Researcher: The target is ribosomal-protein-alanine N-acetyltransferase from Camelimonas, or perhaps one domain of it. The binder is a 90-residue minibinder.

Target sequence: MSVLRWPWGSSEELVTQRLQPACAAVLAHIHAASFAHGWDEEAMAAMILDDMIQSDGLFASGQPVAPVAFVLSRCVLDEAEILTIAVSDRWRGRRASLRLLQHHLQCLAARGVRTVHLEVEEGNAPALHLYDRFGFIRTGERKGYYARADGSRATAVLMSREL

Starting binder sequence: MLKVKAEKRPGDKYVFYIRFTSKSGKSANITLVVDFSDPNNPRSEPDSVRNEEDKDFSREDEEEMMRALFRLFREHRHLRFQFRYILRRR

Modelled complex:
Amino acid sequence: MSVLRWPWGSSEELVTQRLQPACAAVLAHIHAASFAHGWDEEAMAAMILDDMIQSDGLFASGQPVAPVAFVLSRCVLDEAEILTIAVSDRWRGRRASLRLLQHHLQCLAARGVRTVHLEVEEGNAPALHLYDRFGFIRTGERKGYYARADGSRATAVLMSREL
Amino acid sequence: MLKVKAEKRPGDKYVFYIRFTSKSGKSANITLVVDFSDPNNPRSEPDSVRNEEDKDFSREDEEEMMRALFRLFREHRHLRFQFRYILRRR
Repeated sequence: MSVLRWPWGSSEELVTQRLQPACAAVLAHIHAASFAHGWDEEAMAAMILDDMIQSDGLFASGQPVAPVAFVLSRCVLDEAEILTIAVSDRWRGRRASLRLLQHHLQCLAARGVRTVHLEVEEGNAPALHLYDRFGFIRTGERKGYYARADGSRATAVLMSREL
Repeated sequence: MLKVKAEKRPGDKYVFYIRFTSKSGKSANITLVVDFSDPNNPRSEPDSVRNEEDKDFSREDEEEMMRALFRLFREHRHLRFQFRYILRRR
């Protein structure tokens, strides 16, 4: 008798690791579901293979080419810019993106990055809250930077963090 | 220091001319063509990229240029991914 502590932390064990080019089709699928103008599989593969791109994913145990979330950053010298972070619909939530971003920033620091930049649409409250929690501070904005599907334009919020 | 200009070409294409001048006075001139036929996904033409650096362009000059180009790419989201050929490792 026993089941006292049946767990549940174990049924959906998640690990972070570097992306492989074989992940590109899954990345394209997640990105297209998350953004109006998703990047295709060829573009994802090229970014994963680019040695100036840090590419990390969050994976369910036993699924090495099917990440449930991913992040890509371009690194130049000691600076980086987060290009995108996306989470599949089933895994949407602050916990998945928190685990992934924490790992990603550690990887950036390990390769010598000292400053991380990003931009985010002003109306993207979940992303803004995520970045605020990770110590990103606002450094500026660009009005009318994003074109939306309805013809309106949105402001980009610029943020950065020292590692 | 970067100076950038663009010239429109037929077919919704633009030629971008980027001149970088370092603190030591060395220059690099970069040219590329970007196709804006899909304005939500502009695409650089890979074979259009030219980079003509002064002789004796030092490591410090190159790093200064890479930082300047990185800032330019961050400031112009629509070109950010298309400039990857310029930043690609040589």

How does the starting design sit?

Modeller: Mostly through two helices. On the first, the binder's Met66, Arg67, Phe70 and Arg74 lie along the target's strand from Arg74 to Glu81, with Arg67 forming salt bridges to Asp78 and Glu79. In the loop that follows, Arg77 pairs with the target's Glu119. On the second helix, Arg80 reaches Glu81 and Glu119, Phe81 rests against Trp39, Met47 and Leu83, and Leu87 meets Met52. A separate binder loop places Asn40 on the target's His37. All of this, the poses and the outcomes alike, is computed: each effect is read from a structure prediction model's interface score, and no experiment has confirmed any of it.

Researcher: Take R74Y first, in the middle of the binder's first helix. What happens?

Modeller: The modelled interaction gets far weaker, so the starting design remains the running best. Arg74 lies against the target's Glu81 and His117, and its backbone hydrogen-bonds to Arg142. With Tyr74 the model can't place the binder confidently. Tyrosine lacks the positive charge that suits Glu81, which may be part of the reason.

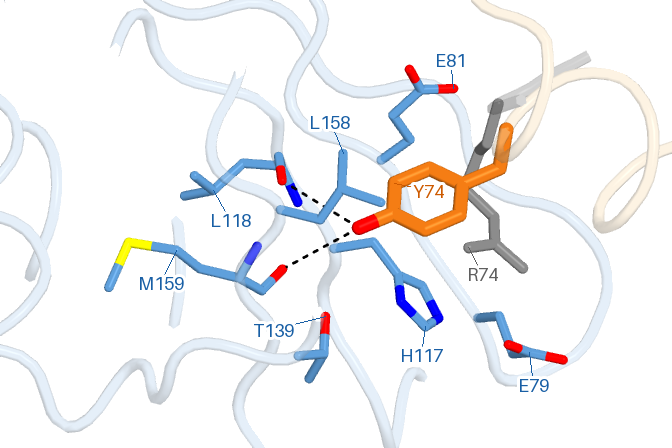
R74Y beside the target's Glu81 and His117, with the old side chain in gray, the new one in orange and the target's residues in blue. Here and below, any dashes link polar atoms that lie close in one sampled model; the description keeps to bonds found in a majority of the models.

Researcher: Next, a double mutant on the second helix: R80Q+L87F.

Modeller: This pair is predicted to diminish binding severely, and it is not kept. Arg80 makes salt bridges to the target's Glu81 and Glu119, while Leu87 touches Met52. The mutant has no reliable pose to compare. Glutamine carries no charge for those two glutamates, a likely handicap, but the pair doesn't show how much each mutation contributes.

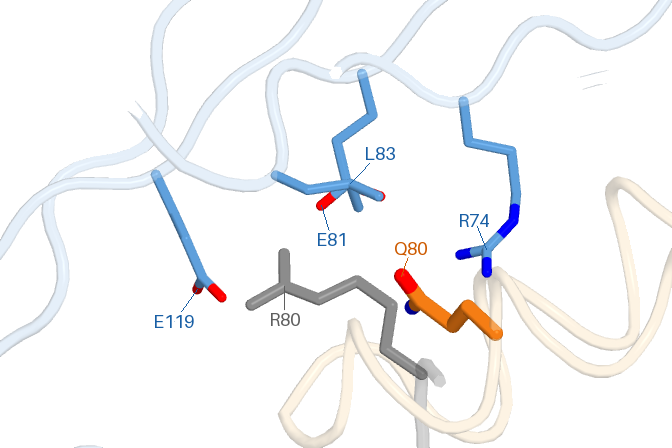
R80Q laid onto the earlier design's pose, near the target's Glu81 and Glu119.

Researcher: And E75V, back on the first helix?

Modeller: Much weaker again in the model; the running best is unchanged. Glu75's listed contact is a hydrogen bond from its backbone to the target's Tyr145, not one from its side chain. The model loses its confident placement with Val75, and the contacts don't explain why.

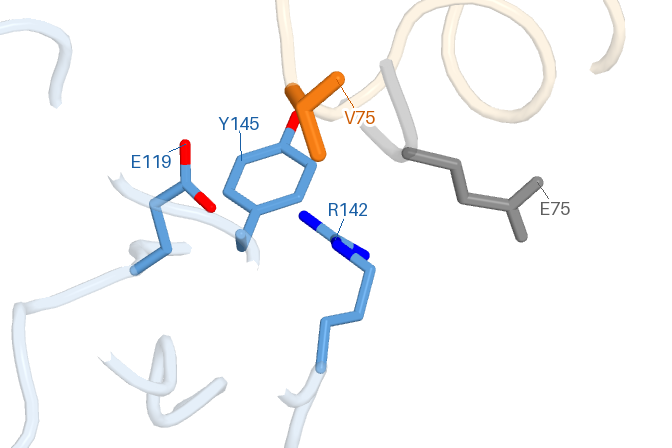
E75V laid onto the earlier design's pose, near the target's Arg142 and Tyr145.

Researcher: What does F81D+L87F do on the second helix?

Modeller: It is predicted to cost a great deal of binding, so neither mutation is carried forward. Phe81 sits against the target's Trp39, Met47 and Leu83, and Leu87 against Met52. No dependable pose remains. A charged aspartate is probably a poor match for that largely hydrophobic patch, though L87F changes at the same time and could share the blame.

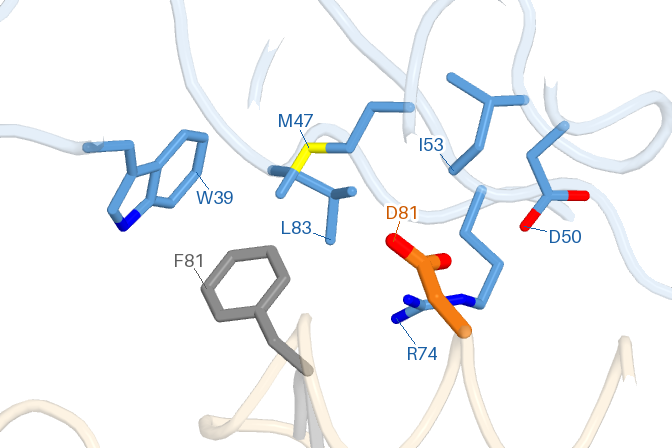
F81D laid onto the earlier design's pose, near the target's Trp39, Met47 and Leu83.

Researcher: Suppose one aromatic replaces another on the first helix: F70W.

Modeller: The modelled interaction becomes far weaker, and Phe70 stays. It covers the target's Arg74, Val76, Glu79, Ala80 and Glu81, a broad contact for one side chain. Trp70 leaves no trustworthy placement. Tryptophan is bulkier, so it may simply not fit where phenylalanine does.

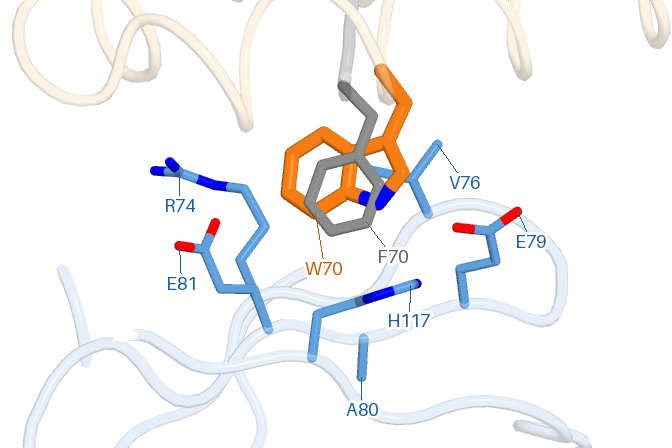
F70W beside the target's Arg74, Val76, Glu79, Ala80 and Glu81.

Researcher: Now N40F+L87M, one mutation in the loop and one on the second helix.

Modeller: Here the modelled interaction gets stronger, and both mutations enter the running best. Asn40 hydrogen-bonds to the target's His37 and lies against it; Phe40 keeps only the packing. Met87 still touches Met52, as Leu87 did. Nearby, Arg80 leaves Glu81 and Leu83 for Trp39, and Phe81 gains Ala43. An aromatic ring on His37 may help, but the two mutations can't be separated here.

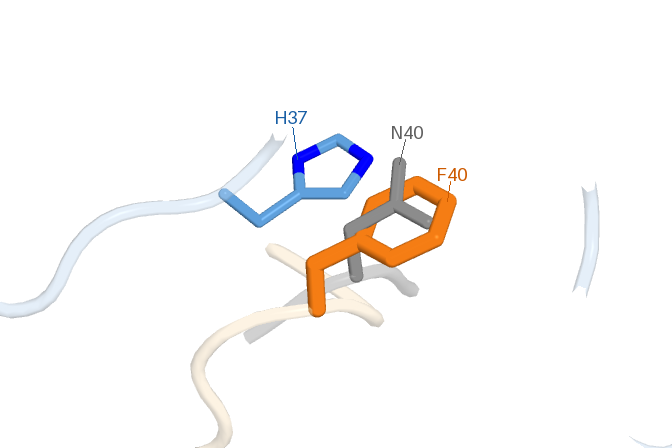
N40F beside the target's His37.

Researcher: From that new running best, what about F40N+R77P?

Modeller: It is predicted to diminish binding, so Phe40 and Arg77 both remain. Asn40 recovers its hydrogen bond to the target's His37. Arg77, in the loop between the helices, has a salt bridge to Glu119, a side-chain hydrogen bond to Leu83's backbone and a backbone hydrogen bond to Tyr145; Pro77 keeps only packing on Tyr145. Proline has no charge to offer Glu119, a plausible part of the loss, but F40N may contribute too.

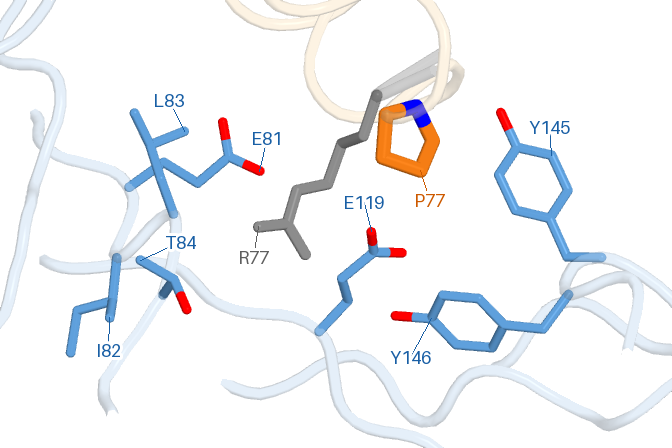
R77P near the target's Leu83, Glu119 and Tyr145.

Researcher: F40N again, this time with F81G?

Modeller: Weaker in the model, and set aside. Asn40 still packs on the target's His37, now without the hydrogen bond. Phe81 touches Trp39, Ala43 and Met47, while Gly81 holds no lasting contact. Arg80 regains salt bridges to Glu81 and Glu119, yet the pair still falls short. Glycine has no side chain to fill the space, which likely hurts, although F40N clouds the comparison.

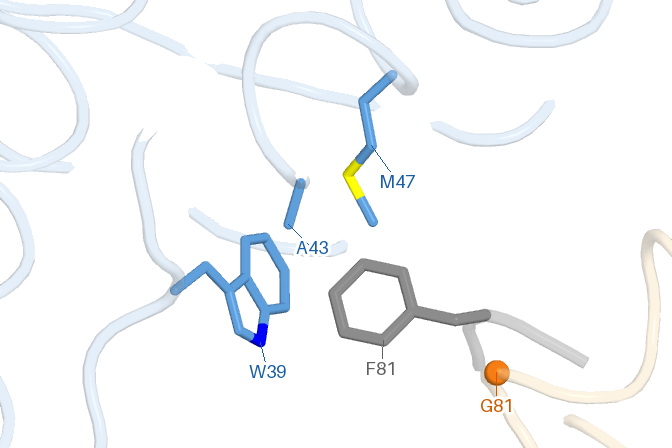
F81G beside the target's Trp39, Ala43 and Met47.

Researcher: What does M66L change on the first helix?

Modeller: It weakens the predicted interaction, and Met66 is retained. Met66 packs on the target's Val76 and Leu77; Leu66 keeps Leu77 only. Phe81 also loses Ala43, while Arg80 gains a hydrogen bond to Leu83's backbone. Both side chains are hydrophobic, so the longer reach of methionine may be what matters.

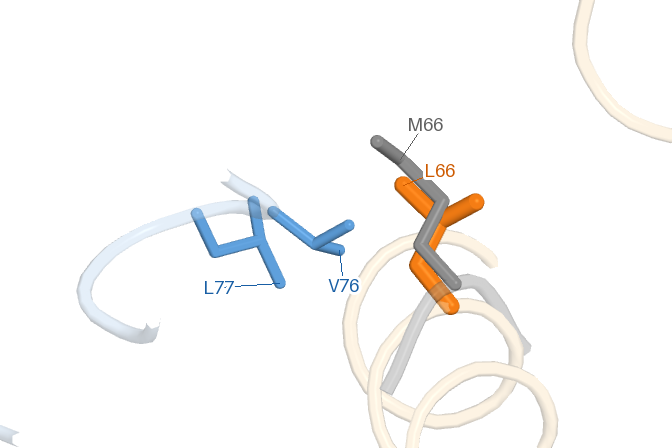
M66L beside the target's Val76 and Leu77.

Researcher: Position 40 once more, alone: F40Y.

Modeller: The mutant is predicted to bind less well than the running best, which keeps Phe40. Tyr40 still packs on the target's His37 and adds Ala147. Elsewhere, Arg80 swaps Trp39 for Glu81, Leu83 and Glu119, and Phe81 drops Ala43. Tyrosine's extra hydroxyl gains no listed hydrogen bond, so its added polarity may go unrewarded.

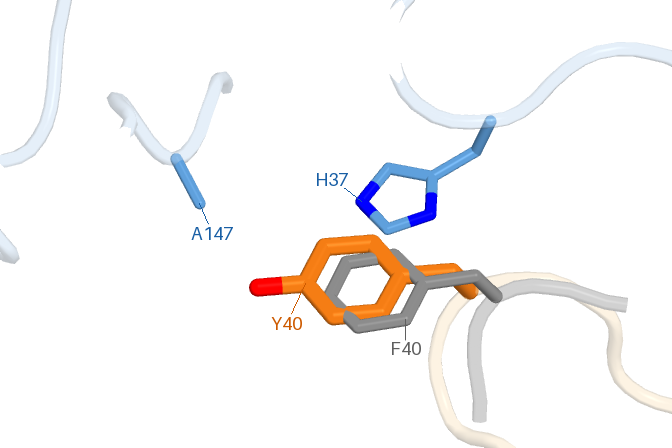
F40Y near the target's His37 and Ala147.

Researcher: And H76T, in the loop between the helices?

Modeller: That too comes out weaker, and His76 stays. Both side chains only graze the target's Tyr145, so the local contact says little. Arg80 loses Trp39 and Phe81 loses Ala43, but why this mutation would cause that isn't clear from the contacts.

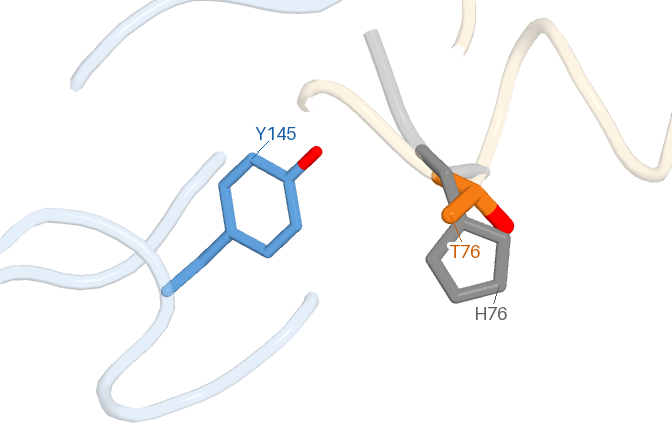
H76T near the target's Tyr145.

Researcher: Then M66N+F83Q, one mutation on each helix.

Modeller: A large predicted loss of binding; the running best stands. Met66 packs on the target's Val76 and Leu77, whereas Asn66 just brushes Val76. Phe83 packs on the target's Arg74 and Val76; Gln83 turns to Met52 and hydrogen-bonds to Arg74. The binder's own Arg74 also loses its salt bridge to Glu79. Two polar side chains replacing hydrophobic ones probably suit this surface badly, but the shares can't be divided.

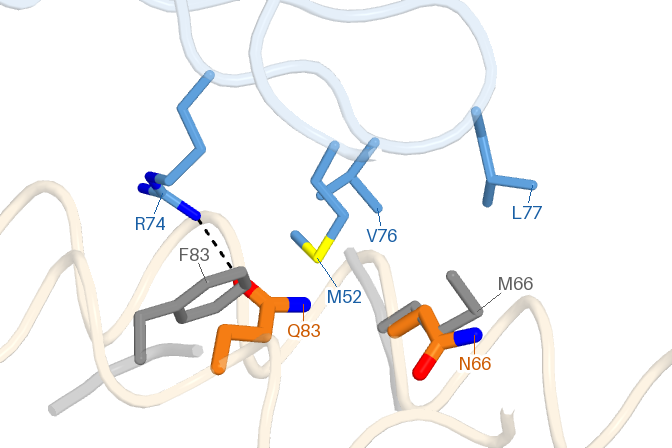
M66N and F83Q near the target's Met52, Arg74, Val76 and Leu77.

Researcher: Would F83Y behave differently?

Modeller: It is predicted to weaken binding as well, though not as drastically, and Phe83 is kept. Tyr83 holds on to the target's Arg74 and Val76 and adds Met52, while Phe81 loses Ala43. The contacts at this position don't account for the drop; perhaps the added hydroxyl is unwelcome, as it finds no listed polar partner.

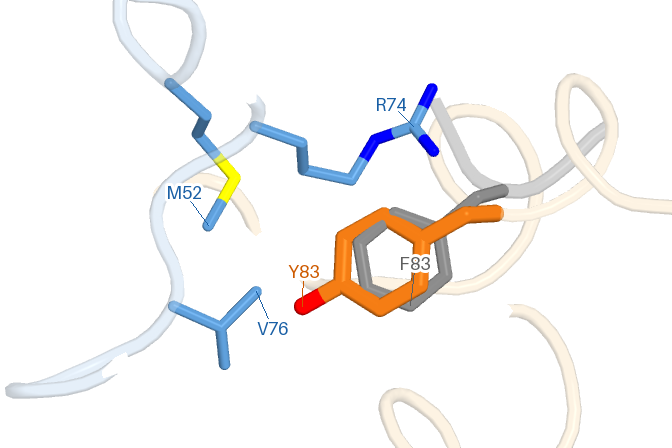
F83Y beside the target's Met52, Arg74 and Val76.

Researcher: Further along the second helix, what does R84V do?

Modeller: The modelled interaction weakens greatly, so Arg84 stays. Arg84 has only marginal contact with the target's Ala46 and Asp50, and Val84 is equally marginal, at Asp50 and Arg74. Arg80 even regains its salt bridges to Glu81 and Glu119, but the binder's Arg74 loses Glu79. Valine can't form polar contacts through its side chain, a possible drawback beside charged residues, though the contacts don't explain so large a drop.

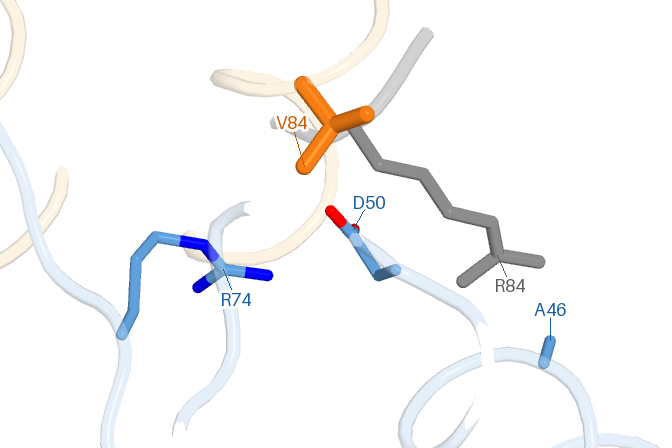
R84V near the target's Ala46, Asp50 and Arg74.

Researcher: In the loop, R43K swaps one positive charge for another. Does it matter?

Modeller: The model says yes: the interaction gets stronger, and Lys43 joins the running best. Neither side chain shows a steady contact with the target in this comparison, and no other contact changes, so the gain has no visible explanation.

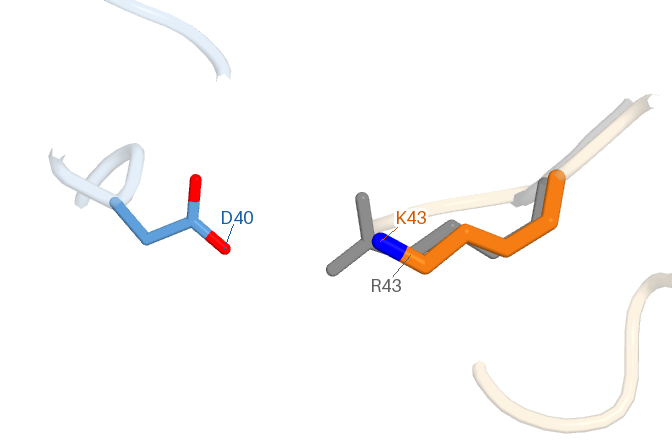
R43K near the target's Asp40.

Researcher: With Lys43 in place, try the same swap on the second helix: R84K.

Modeller: This one is predicted to diminish binding, and Arg84 remains. Lys84 barely meets the target's Ala46 and Asp50, and loses the slight touch on Arg74. Meanwhile the binder's Arg77 gives up its salt bridge to Glu81 and its hydrogen bond to Leu83's backbone, gaining packing on Tyr145 and Tyr146. Lysine's positive charge may sit uneasily near the target's Arg74.

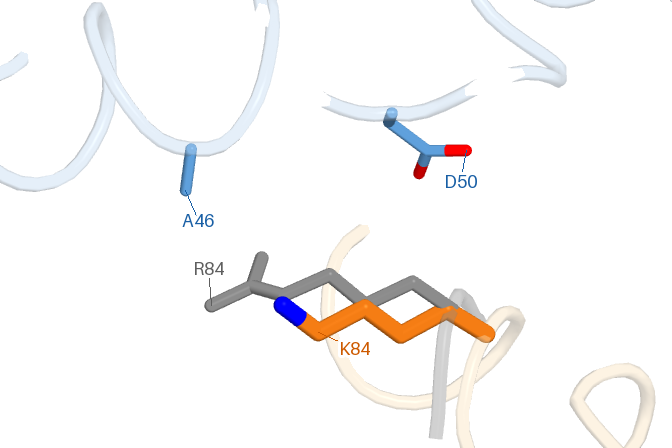
R84K near the target's Ala46 and Asp50.

Researcher: And R84Q at the same position?

Modeller: It is predicted to boost binding, and Gln84 becomes part of the running best. Where Arg84 made only faint contact, Gln84 packs on the target's Met47 and Ile53 and hydrogen-bonds to Asp50 and Arg74. Asn41 also gains hydrogen bonds to the backbones of His37 and Gly38. There are losses: Met66 leaves Leu77, and the binder's Arg74 leaves Glu79. An uncharged polar side chain can suit both a negative and a positive neighbour, which may be why glutamine does well here.

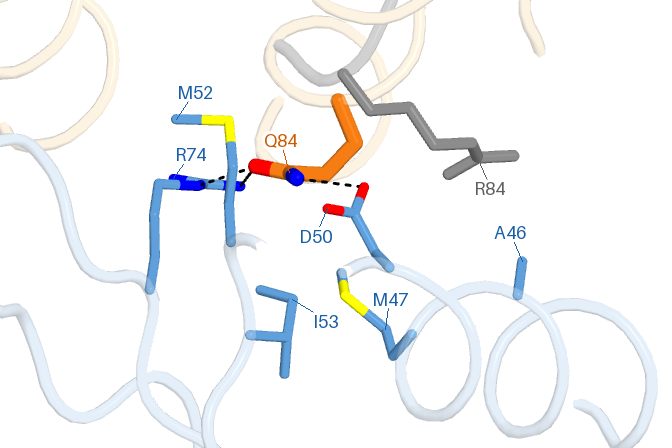
R84Q among the target's Met47, Asp50, Ile53 and Arg74.

Researcher: Which design is the overall best?

Modeller: The one combining N40F, R43K, R84Q and L87M, whose modelled interaction is far stronger than the starting design's.

Final binder sequence: MLKVKAEKRPGDKYVFYIRFTSKSGKSANITLVVDFSDPFNPKSEPDSVRNEEDKDFSREDEEEMMRALFRLFREHRHLRFQFQYIMRRR

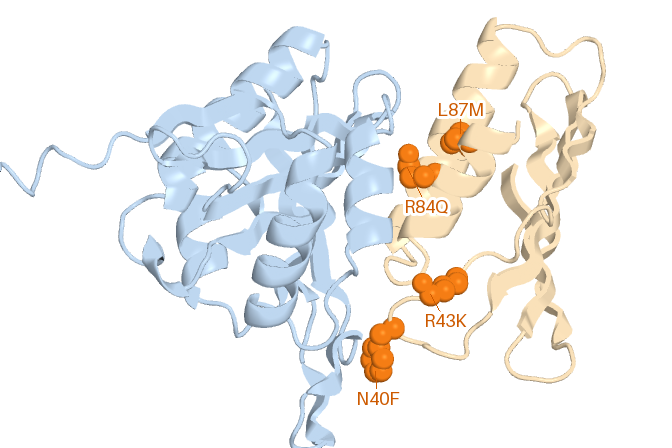
The whole final complex, target in pale blue and binder in pale orange, with the side chains that differ from the start as orange spheres.

Researcher: So what does this target want from a binder?

Modeller: The predictions favor hydrophobic side chains of particular shapes at the core. Phe70 and Phe83 outdo the other aromatics tried there, and Met66 outdoes leucine. Phe81 looks important against Trp39, Ala43 and Met47, but its replacements were tested only in pairs. Around this core, the target's acidic Asp78, Glu79, Glu81 and Glu119 favor arginines at 67, 74, 77 and 80. Losing the one at 74 is costly; the evidence at 77 and 80 comes from double mutants, and 67 was never varied.

At the edge, position 84 favors glutamine over arginine, lysine and valine. Position 40 favors phenylalanine over tyrosine, while its advantage over asparagine is less certain, since those changes came in pairs. Met87 arrived with N40F, so its own value is open. Lys43 and Glu75 are favored too, for reasons the contacts don't show. What to avoid, on these predictions, is a polar or charged side chain facing the hydrophobic patch, an oversized ring at 70, and giving up positive charge beside the acidic residues.